Designing a nanobody against a transglycosylase SLT domain

The target is a transglycosylase SLT domain-containing protein from a marine sediment metagenome.

Target sequence: MALGGTVSYTALGEIVAGYDWPTNEAFQVVDCESRWNPLAVSWAGSRGLMQLMPVHAWRFAARGWDYWTDVFVPERNVAIGYELWLEQGWIPWDCY

Starting nanobody, numbered sequentially along the chain: EVQLVESGGGLVQAGGSLRLSCVASGITISNDILAWYRQPPGNERDWVATIKGGETYYADSVKGRFTVSRDNAKNTLYLQMNSLEPEDTATYYCWDENRRIWGQGTLVTVSS

Structure prediction before any mutation:
């Protein structure tokens, strides 16, 4: 479901909503972290839709992915975000 | 007090080896996700290796040359670095992902 936007938000929203975390909380975190911009880079070096730090590069490598490029691919960024949420809940995200 | 303290850095000739240690105090690291990072002069801190349980993961640039390991009895994380190249020159940091704690770093200089 597109939230407050055009059809372009539908695809990103569907990716995030495809995981069994509380959808409203996940949407709020993504909005606060990146403003739904999959190419976002912060001052601290966090990257992509869920603003993942380079300390998570090993999670990408475990899947045959490369953090430096794949963190900007929405599907891959969110998949790693979900892995973190399964381990720690929303603790990694100050926006929660 | 909780801290991670790296040691074992120094000056080594290209092709040589070093073993870095990271000793934890105030916490038990046996069940934690632990990692080594390095910061080359003038550059960002880059991931090197991670250990999670019995599984290890490596950056492509160090695969086959570096080995991460843990000794739970000594509450210590290690990085064995072989076949060192000048490009490996950096400050090496220990990271506990579960507790989000960095060590203070140990400098490795690889000379040609």
């Amino acid at each position: 479901m597109a939230l407050g936007g055009t059809v372009s938000y539908t695809a990103l929203g569907e990716i995030v909503a495809g995981y069994d975390w509380p959808t409203n909380e996940a949407f709020q975190v993504v909005d606060c972290e990146s403003r739904w911009n999959p190419l976002a880079v912060s001052w601290a070096g966090s990257r992509g839709l869920m603003q993942l730090m380079p300390v998570h590069a090993w999670r990408f490598a475990a899947r045959g992915w490369d953090y430096w490029t794949d963190v900007f691919v929405p599907e891959r960024n969110v998949a790693i975000g979900y892995e973190l949420w399964l381990e720690q809940g929303w603790i990694p995200w100050d926006c929660y | 007090e909780v801290q991670l303290v790296e040691s074992g850095g120094g000056l080594v000739q290209a092709g040589g080896s070093l073993r870095l240690s990271c000793v934890a105090s105030g916490i038990t690291i046996s069940n934690d996700i632990l990692a080594w990072y390095r910061q080359p002069p003038g550059n960002e801190r880059d991931w090197v290796a991670t250990i999670k349980g019995g599984e290890t993961y490596y950056a492509d640039s160090v695969k086959g040359r570096f080995t991460v390991s843990r000794d739970n009895a000594k509450n210590t994380l290690y990085l064995q670095m072989n076949s060192l190249e000048p490009e490996d020159t950096a400050t090496y940091y220990c990271w506990d992902e579960n507790r989000r704690i960095w060590g203070q770093g140990t400098l490795v200089t690889v000379s040609s």

All structures and binding effects described here are inferred by computation rather than observed in experiments.

1. Problem: What happens when the starting nanobody, our baseline, takes I33L in CDR1 and Y57N in CDR2? Solution: The design is predicted to bind more weakly. The binder's Ile33 and Tyr57 both pack against target Trp58, and Tyr57 also meets target Ala62. With the changes, no reliable binding position emerges. Losing the aromatic ring may matter, but the pair cannot be separated.

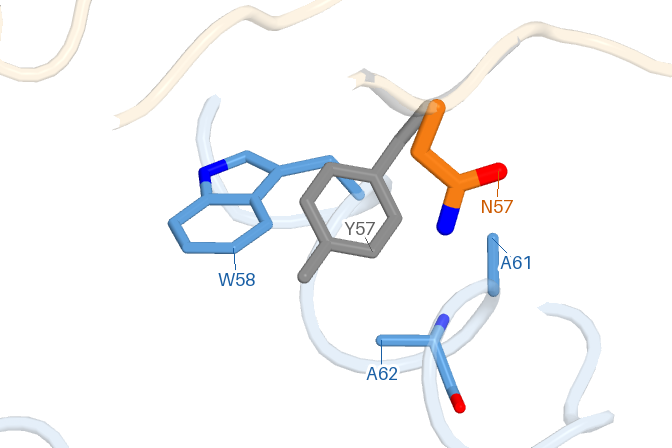
Y57N is overlaid on the baseline pose near target Trp58, Ala61 and Ala62, with the old side chain gray, the new one orange and target residues blue. Only one of the repeated predictions is pictured each time, with dashes for its possible hydrogen bonds; the text goes by what most predictions agree on, which may be fewer bonds.

2. Problem: How does the baseline respond to T50V in CDR2 with E97W in CDR3? Solution: Affinity is expected to fall. Binder Thr50 rests against target Trp58, while binder Glu97 hydrogen-bonds to that ring and forms a salt bridge with target Arg59. Tryptophan cannot supply that bridge, a possible reason the model finds no convincing pose.

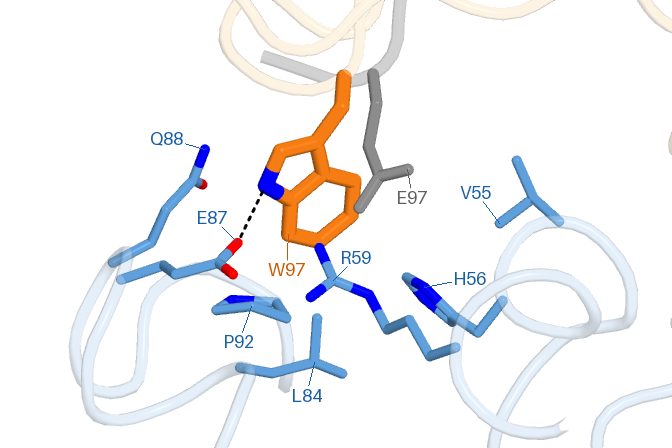
E97W is shown with target Val55, His56, Arg59 and Glu87.

3. Problem: What about E97L and R100Y, both in CDR3? Solution: The pair is predicted to be damaging, and the pose becomes uncertain. Leucine removes an acid lying near target Glu87, which might ease repulsion, but also gives up the bridge to target Arg59. Binder Arg100, which hydrogen-bonds to the backbone of target Ile91, is replaced too, so either loss could contribute.

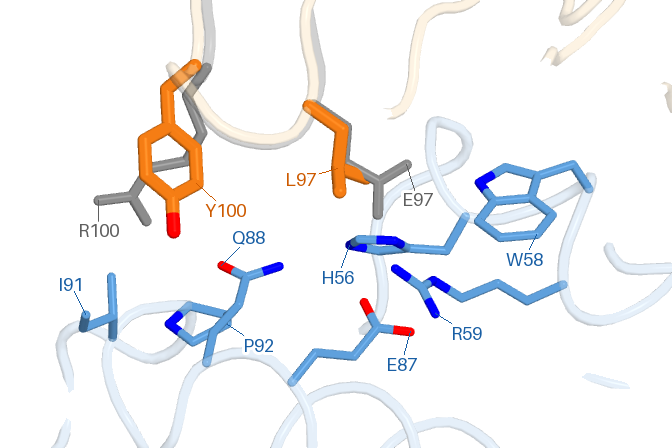
E97L and R100Y are overlaid on the baseline pose near target Trp58, Arg59, Glu87 and Ile91.

4. Problem: What does T50V do alone? Solution: It is expected to enhance affinity greatly, and this design becomes the baseline. Valine packs against target Trp58 as threonine does, with a methyl in place of the hydroxyl, which may suit the nonpolar ring. The contacts do not explain so large a gain, since the only new one puts binder Lys52 near the like-charged target Arg59. E97W now looks like the liability in design 2.

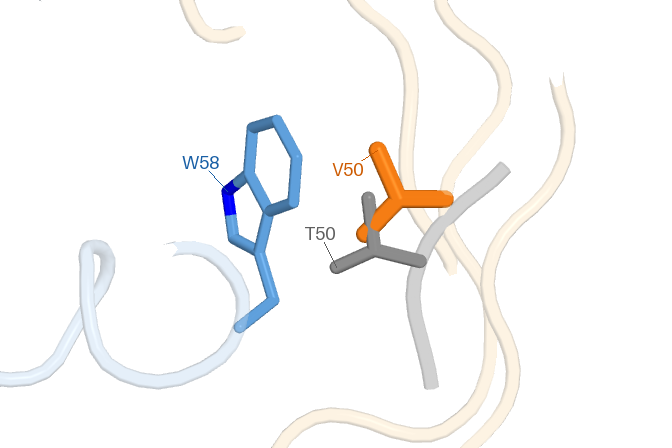
T50V is shown beside target Trp58.

5. Problem: How do I33M and Y57L fare on this baseline? Solution: The modelled interface deteriorates sharply, leaving no dependable pose. Both original binder residues lie against target Trp58, and both replacements are hydrophobic. Being nonpolar is apparently insufficient here, and shape may count as well.

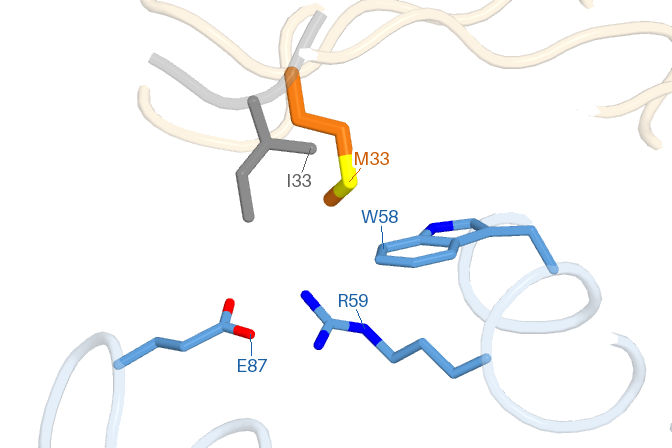
I33M is shown with target Trp58, Arg59 and Glu87.

6. Problem: What follows from Y57F together with R100W? Solution: The design is predicted to bind more tightly and becomes the baseline. Binder Phe57 keeps the tyrosine's contacts with target Trp58 and Ala62. In the preceding baseline, binder Arg100 only grazes target Pro92, whereas Trp100 packs against target Met53, Val55 and His56. Covering this largely nonpolar loop plausibly helps, although neither change is tested alone.

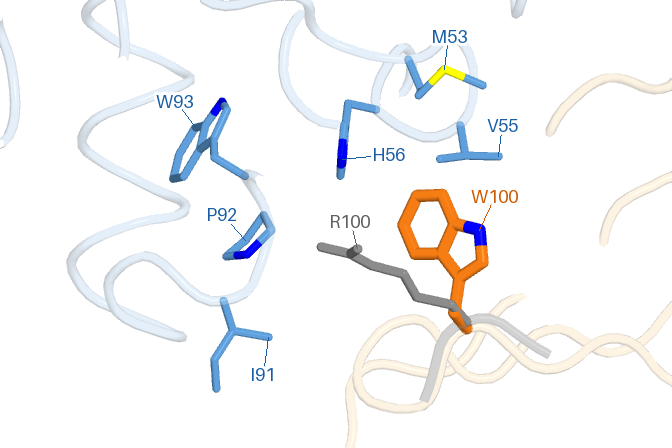
R100W is shown with target Met53, Val55, His56 and Pro92.

7. Problem: What if V50F places an aromatic ring at binder position 50? Solution: This is predicted to be severely damaging. Valine sits against target Trp58, but with phenylalanine the model cannot place the nanobody confidently. The space beside that tryptophan is probably too small for another ring.

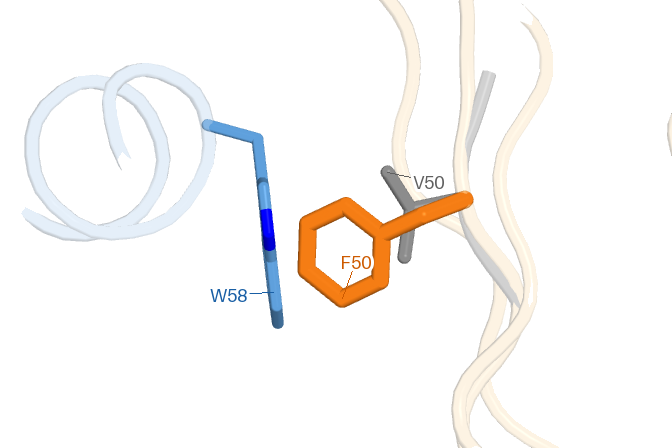
V50F is overlaid on the baseline pose beside target Trp58.

8. Problem: What is the effect of K52R in CDR2? Solution: It is predicted to be tolerated, with essentially no difference, so the baseline keeps lysine. Binder Arg52 preserves the salt bridge to target Glu87, adds one to target Glu83 and packs on target Trp58, while still lying near target Arg59. Extra contacts need not bring a predicted gain.

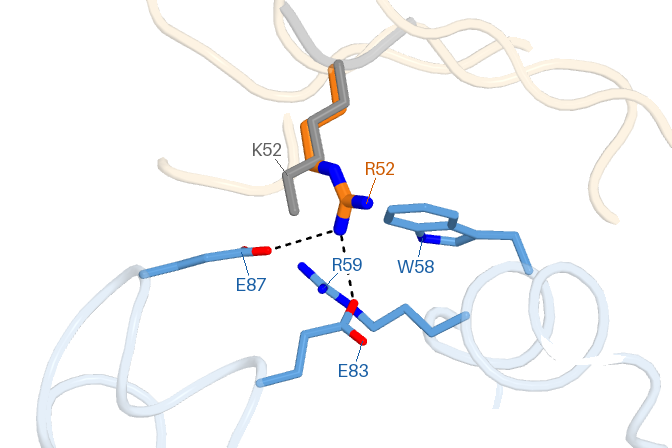
K52R is shown with target Trp58, Arg59, Glu83 and Glu87.

9. Problem: What about K52Q with N98R in CDR3? Solution: The pair is expected to reduce affinity. Binder Gln52 trades the salt bridge with target Glu87 for a hydrogen bond. Binder Arg98 just brushes target Gln88, where asparagine has no lasting contact, and binder Glu97 loses its hydrogen bond to target Trp58. The weakened polar network may be responsible.

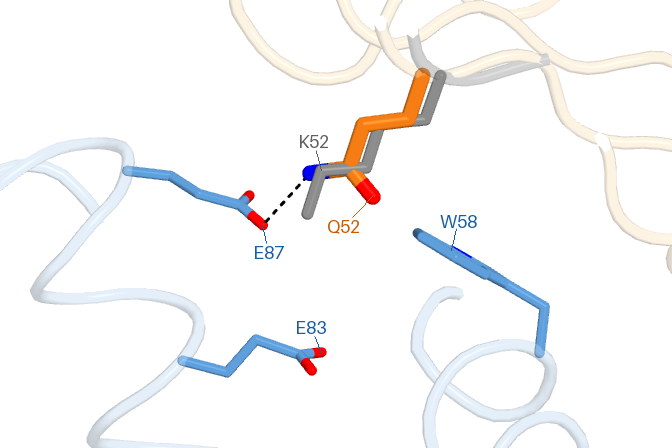
K52Q is shown with target Trp58, Glu83 and Glu87.

10. Problem: How does the baseline take E97F with W100I? Solution: Much weaker binding is predicted, with no trustworthy pose. Phenylalanine lacks the carboxylate that links binder Glu97 to target Trp58 and Arg59. Isoleucine offers less surface than tryptophan for target Met53, Val55 and His56. Either loss could be costly.

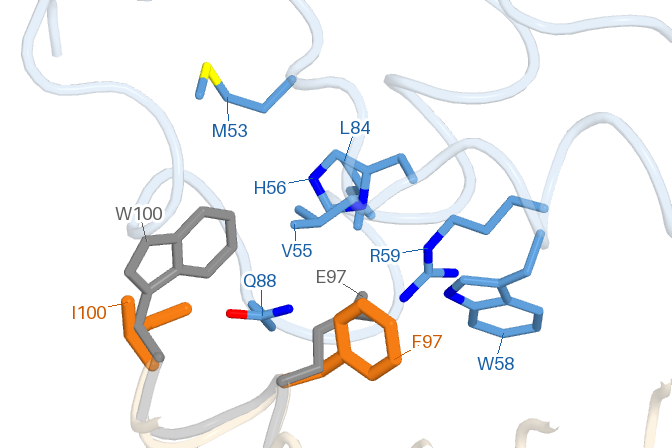
E97F and W100I are overlaid on the baseline pose near target Met53, Val55, His56, Trp58 and Arg59.

11. Problem: What does E97I do by itself? Solution: The modelled interface deteriorates badly, and the nanobody has no settled position. Isoleucine can neither accept a hydrogen bond from target Trp58 nor pair with target Arg59. This single change suggests that binder Glu97's polar contacts outweigh any repulsion from target Glu87.

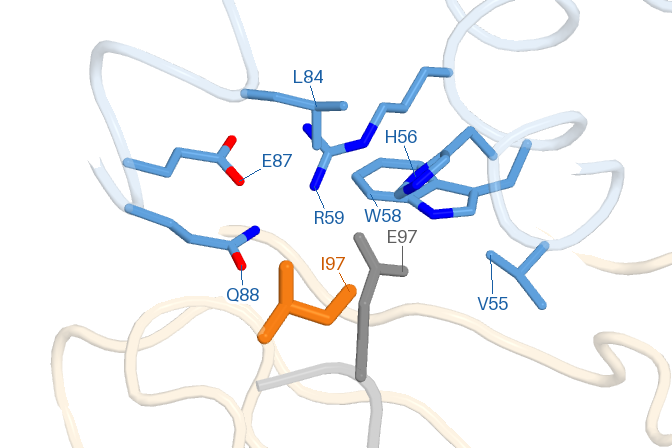
E97I is shown with target Trp58, Arg59 and Glu87.

12. Problem: What comes of combining F57L and N98L? Solution: They are expected to reduce affinity substantially, and the pose is again unresolved. Binder Asn98 has no persistent contact to lose, whereas Phe57 covers target Trp58 and Ala62. The missing ring is the likelier cause, though it is not isolated.

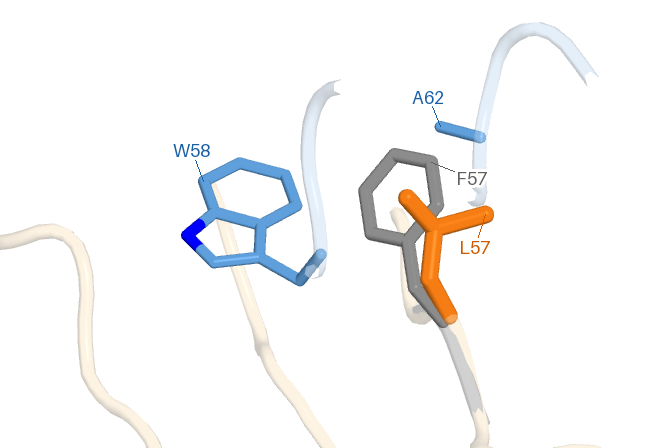
F57L is overlaid on the baseline pose near target Trp58 and Ala62.

13. Problem: How do I33L and N98S compare with the baseline? Solution: The design is predicted to bind more weakly. Binder Leu33 still packs on target Trp58, and Ser98, like asparagine, makes no consistent contact with the target. The contacts leave this decline unexplained.

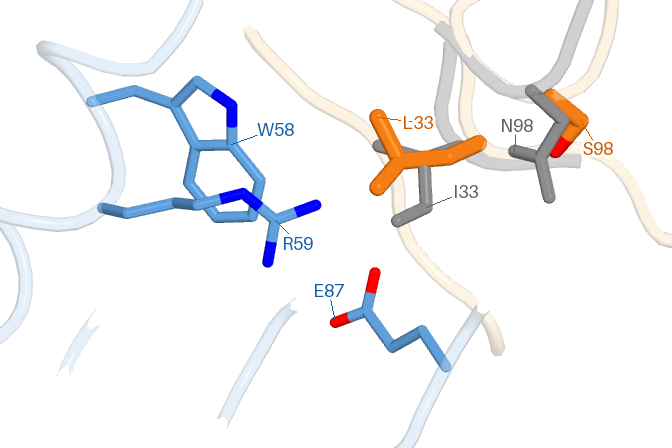
I33L and N98S are shown with target Trp58, Arg59 and Glu87.

14. Problem: What if I33S accompanies F57L? Solution: The combination is predicted to be highly damaging, and no credible pose results. Both changes shrink binder side chains that touch target Trp58, and serine adds polarity, so the ring is probably less well covered. Every design lacking an aromatic residue at binder position 57 has fared worse, though always with a second change.

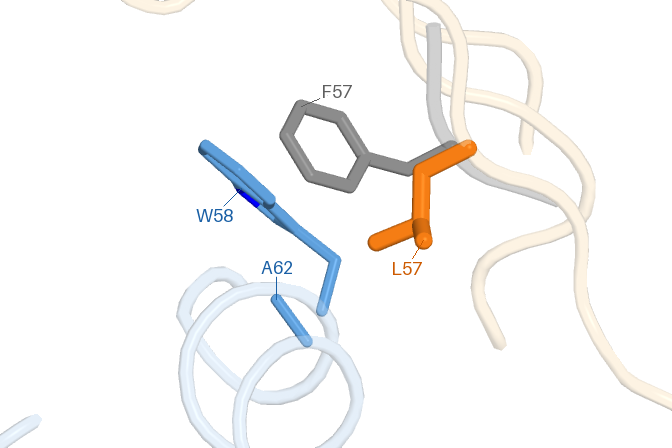
F57L is shown with target Trp58 and Ala62.

15. Problem: What is the result of V50A with E97S? Solution: Expected affinity drops steeply, and the binding position is indeterminate. Alanine offers target Trp58 less surface than valine. Serine is polar, but short and uncharged, so it cannot replace the binder's bridge to target Arg59. Their separate effects are unknown.

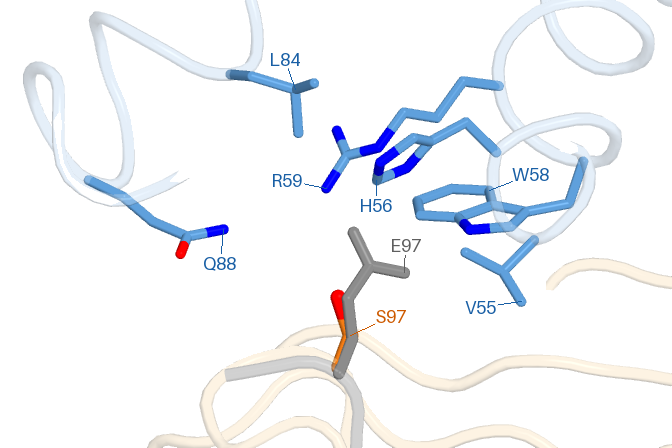
E97S is overlaid on the baseline pose near target His56, Trp58 and Arg59.

16. Problem: What happens with G54D in CDR2 and N98F in CDR3? Solution: The pair is predicted to be advantageous and is carried forward. Binder Phe98 packs against target Gln88, a contact asparagine lacks, while position 54 has no steady target contact as glycine or aspartate. The ring may usefully extend the interface, but an indirect effect of Asp54 remains possible.

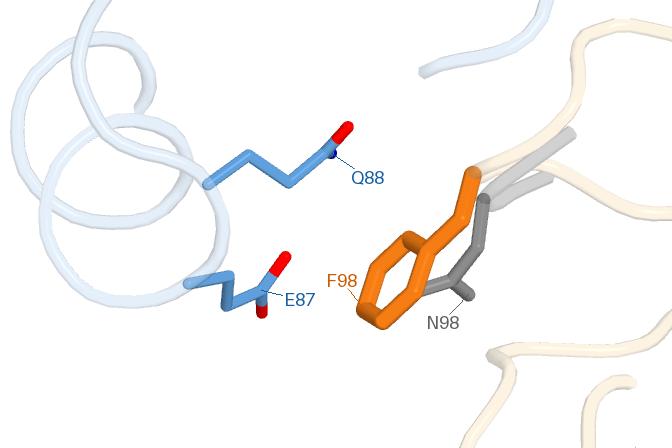
N98F is shown with target Glu87 and Gln88.

Design 16 is the best overall, carrying T50V, G54D, Y57F, N98F and R100W. It is predicted to bind far more tightly than the starting nanobody, with moderate confidence in the modelled interface.

Final sequence: EVQLVESGGGLVQAGGSLRLSCVASGITISNDILAWYRQPPGNERDWVAVIKGDETFYADSVKGRFTVSRDNAKNTLYLQMNSLEPEDTATYYCWDEFRWIWGQGTLVTVSS

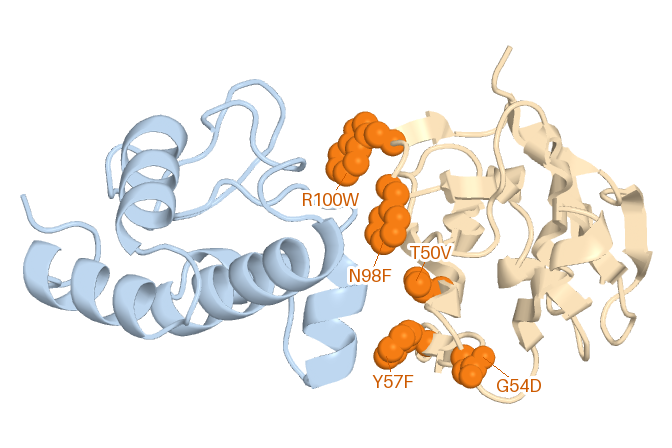
The final complex shows the target in pale blue and the binder in pale orange, with side chains that differ from the start as orange spheres.

What does this target want from a binder? The predictions favor close nonpolar packing around target Trp58, supplied by a compact valine at binder position 50, an aromatic ring at 57 and framework Trp47. They favor retaining binder Ile33, although it is never varied alone. Binder Tyr37, Trp95 and Trp102, all left unchanged, pack on target Val55, and Tyr37 also hydrogen-bonds to its backbone.

For polar contacts, the predictions favor glutamate at binder position 97, facing target Trp58 and Arg59, and lysine or arginine at 52, facing target Glu87. Tryptophan at binder position 100 and phenylalanine at 98 add packing against the target's Met53–His56 loop and Gln88 respectively, though each arrives with another change. The predictions weigh against replacing binder Glu97, crowding position 50 with a ring and, less conclusively, removing the ring at 57 or the positive charge at 52.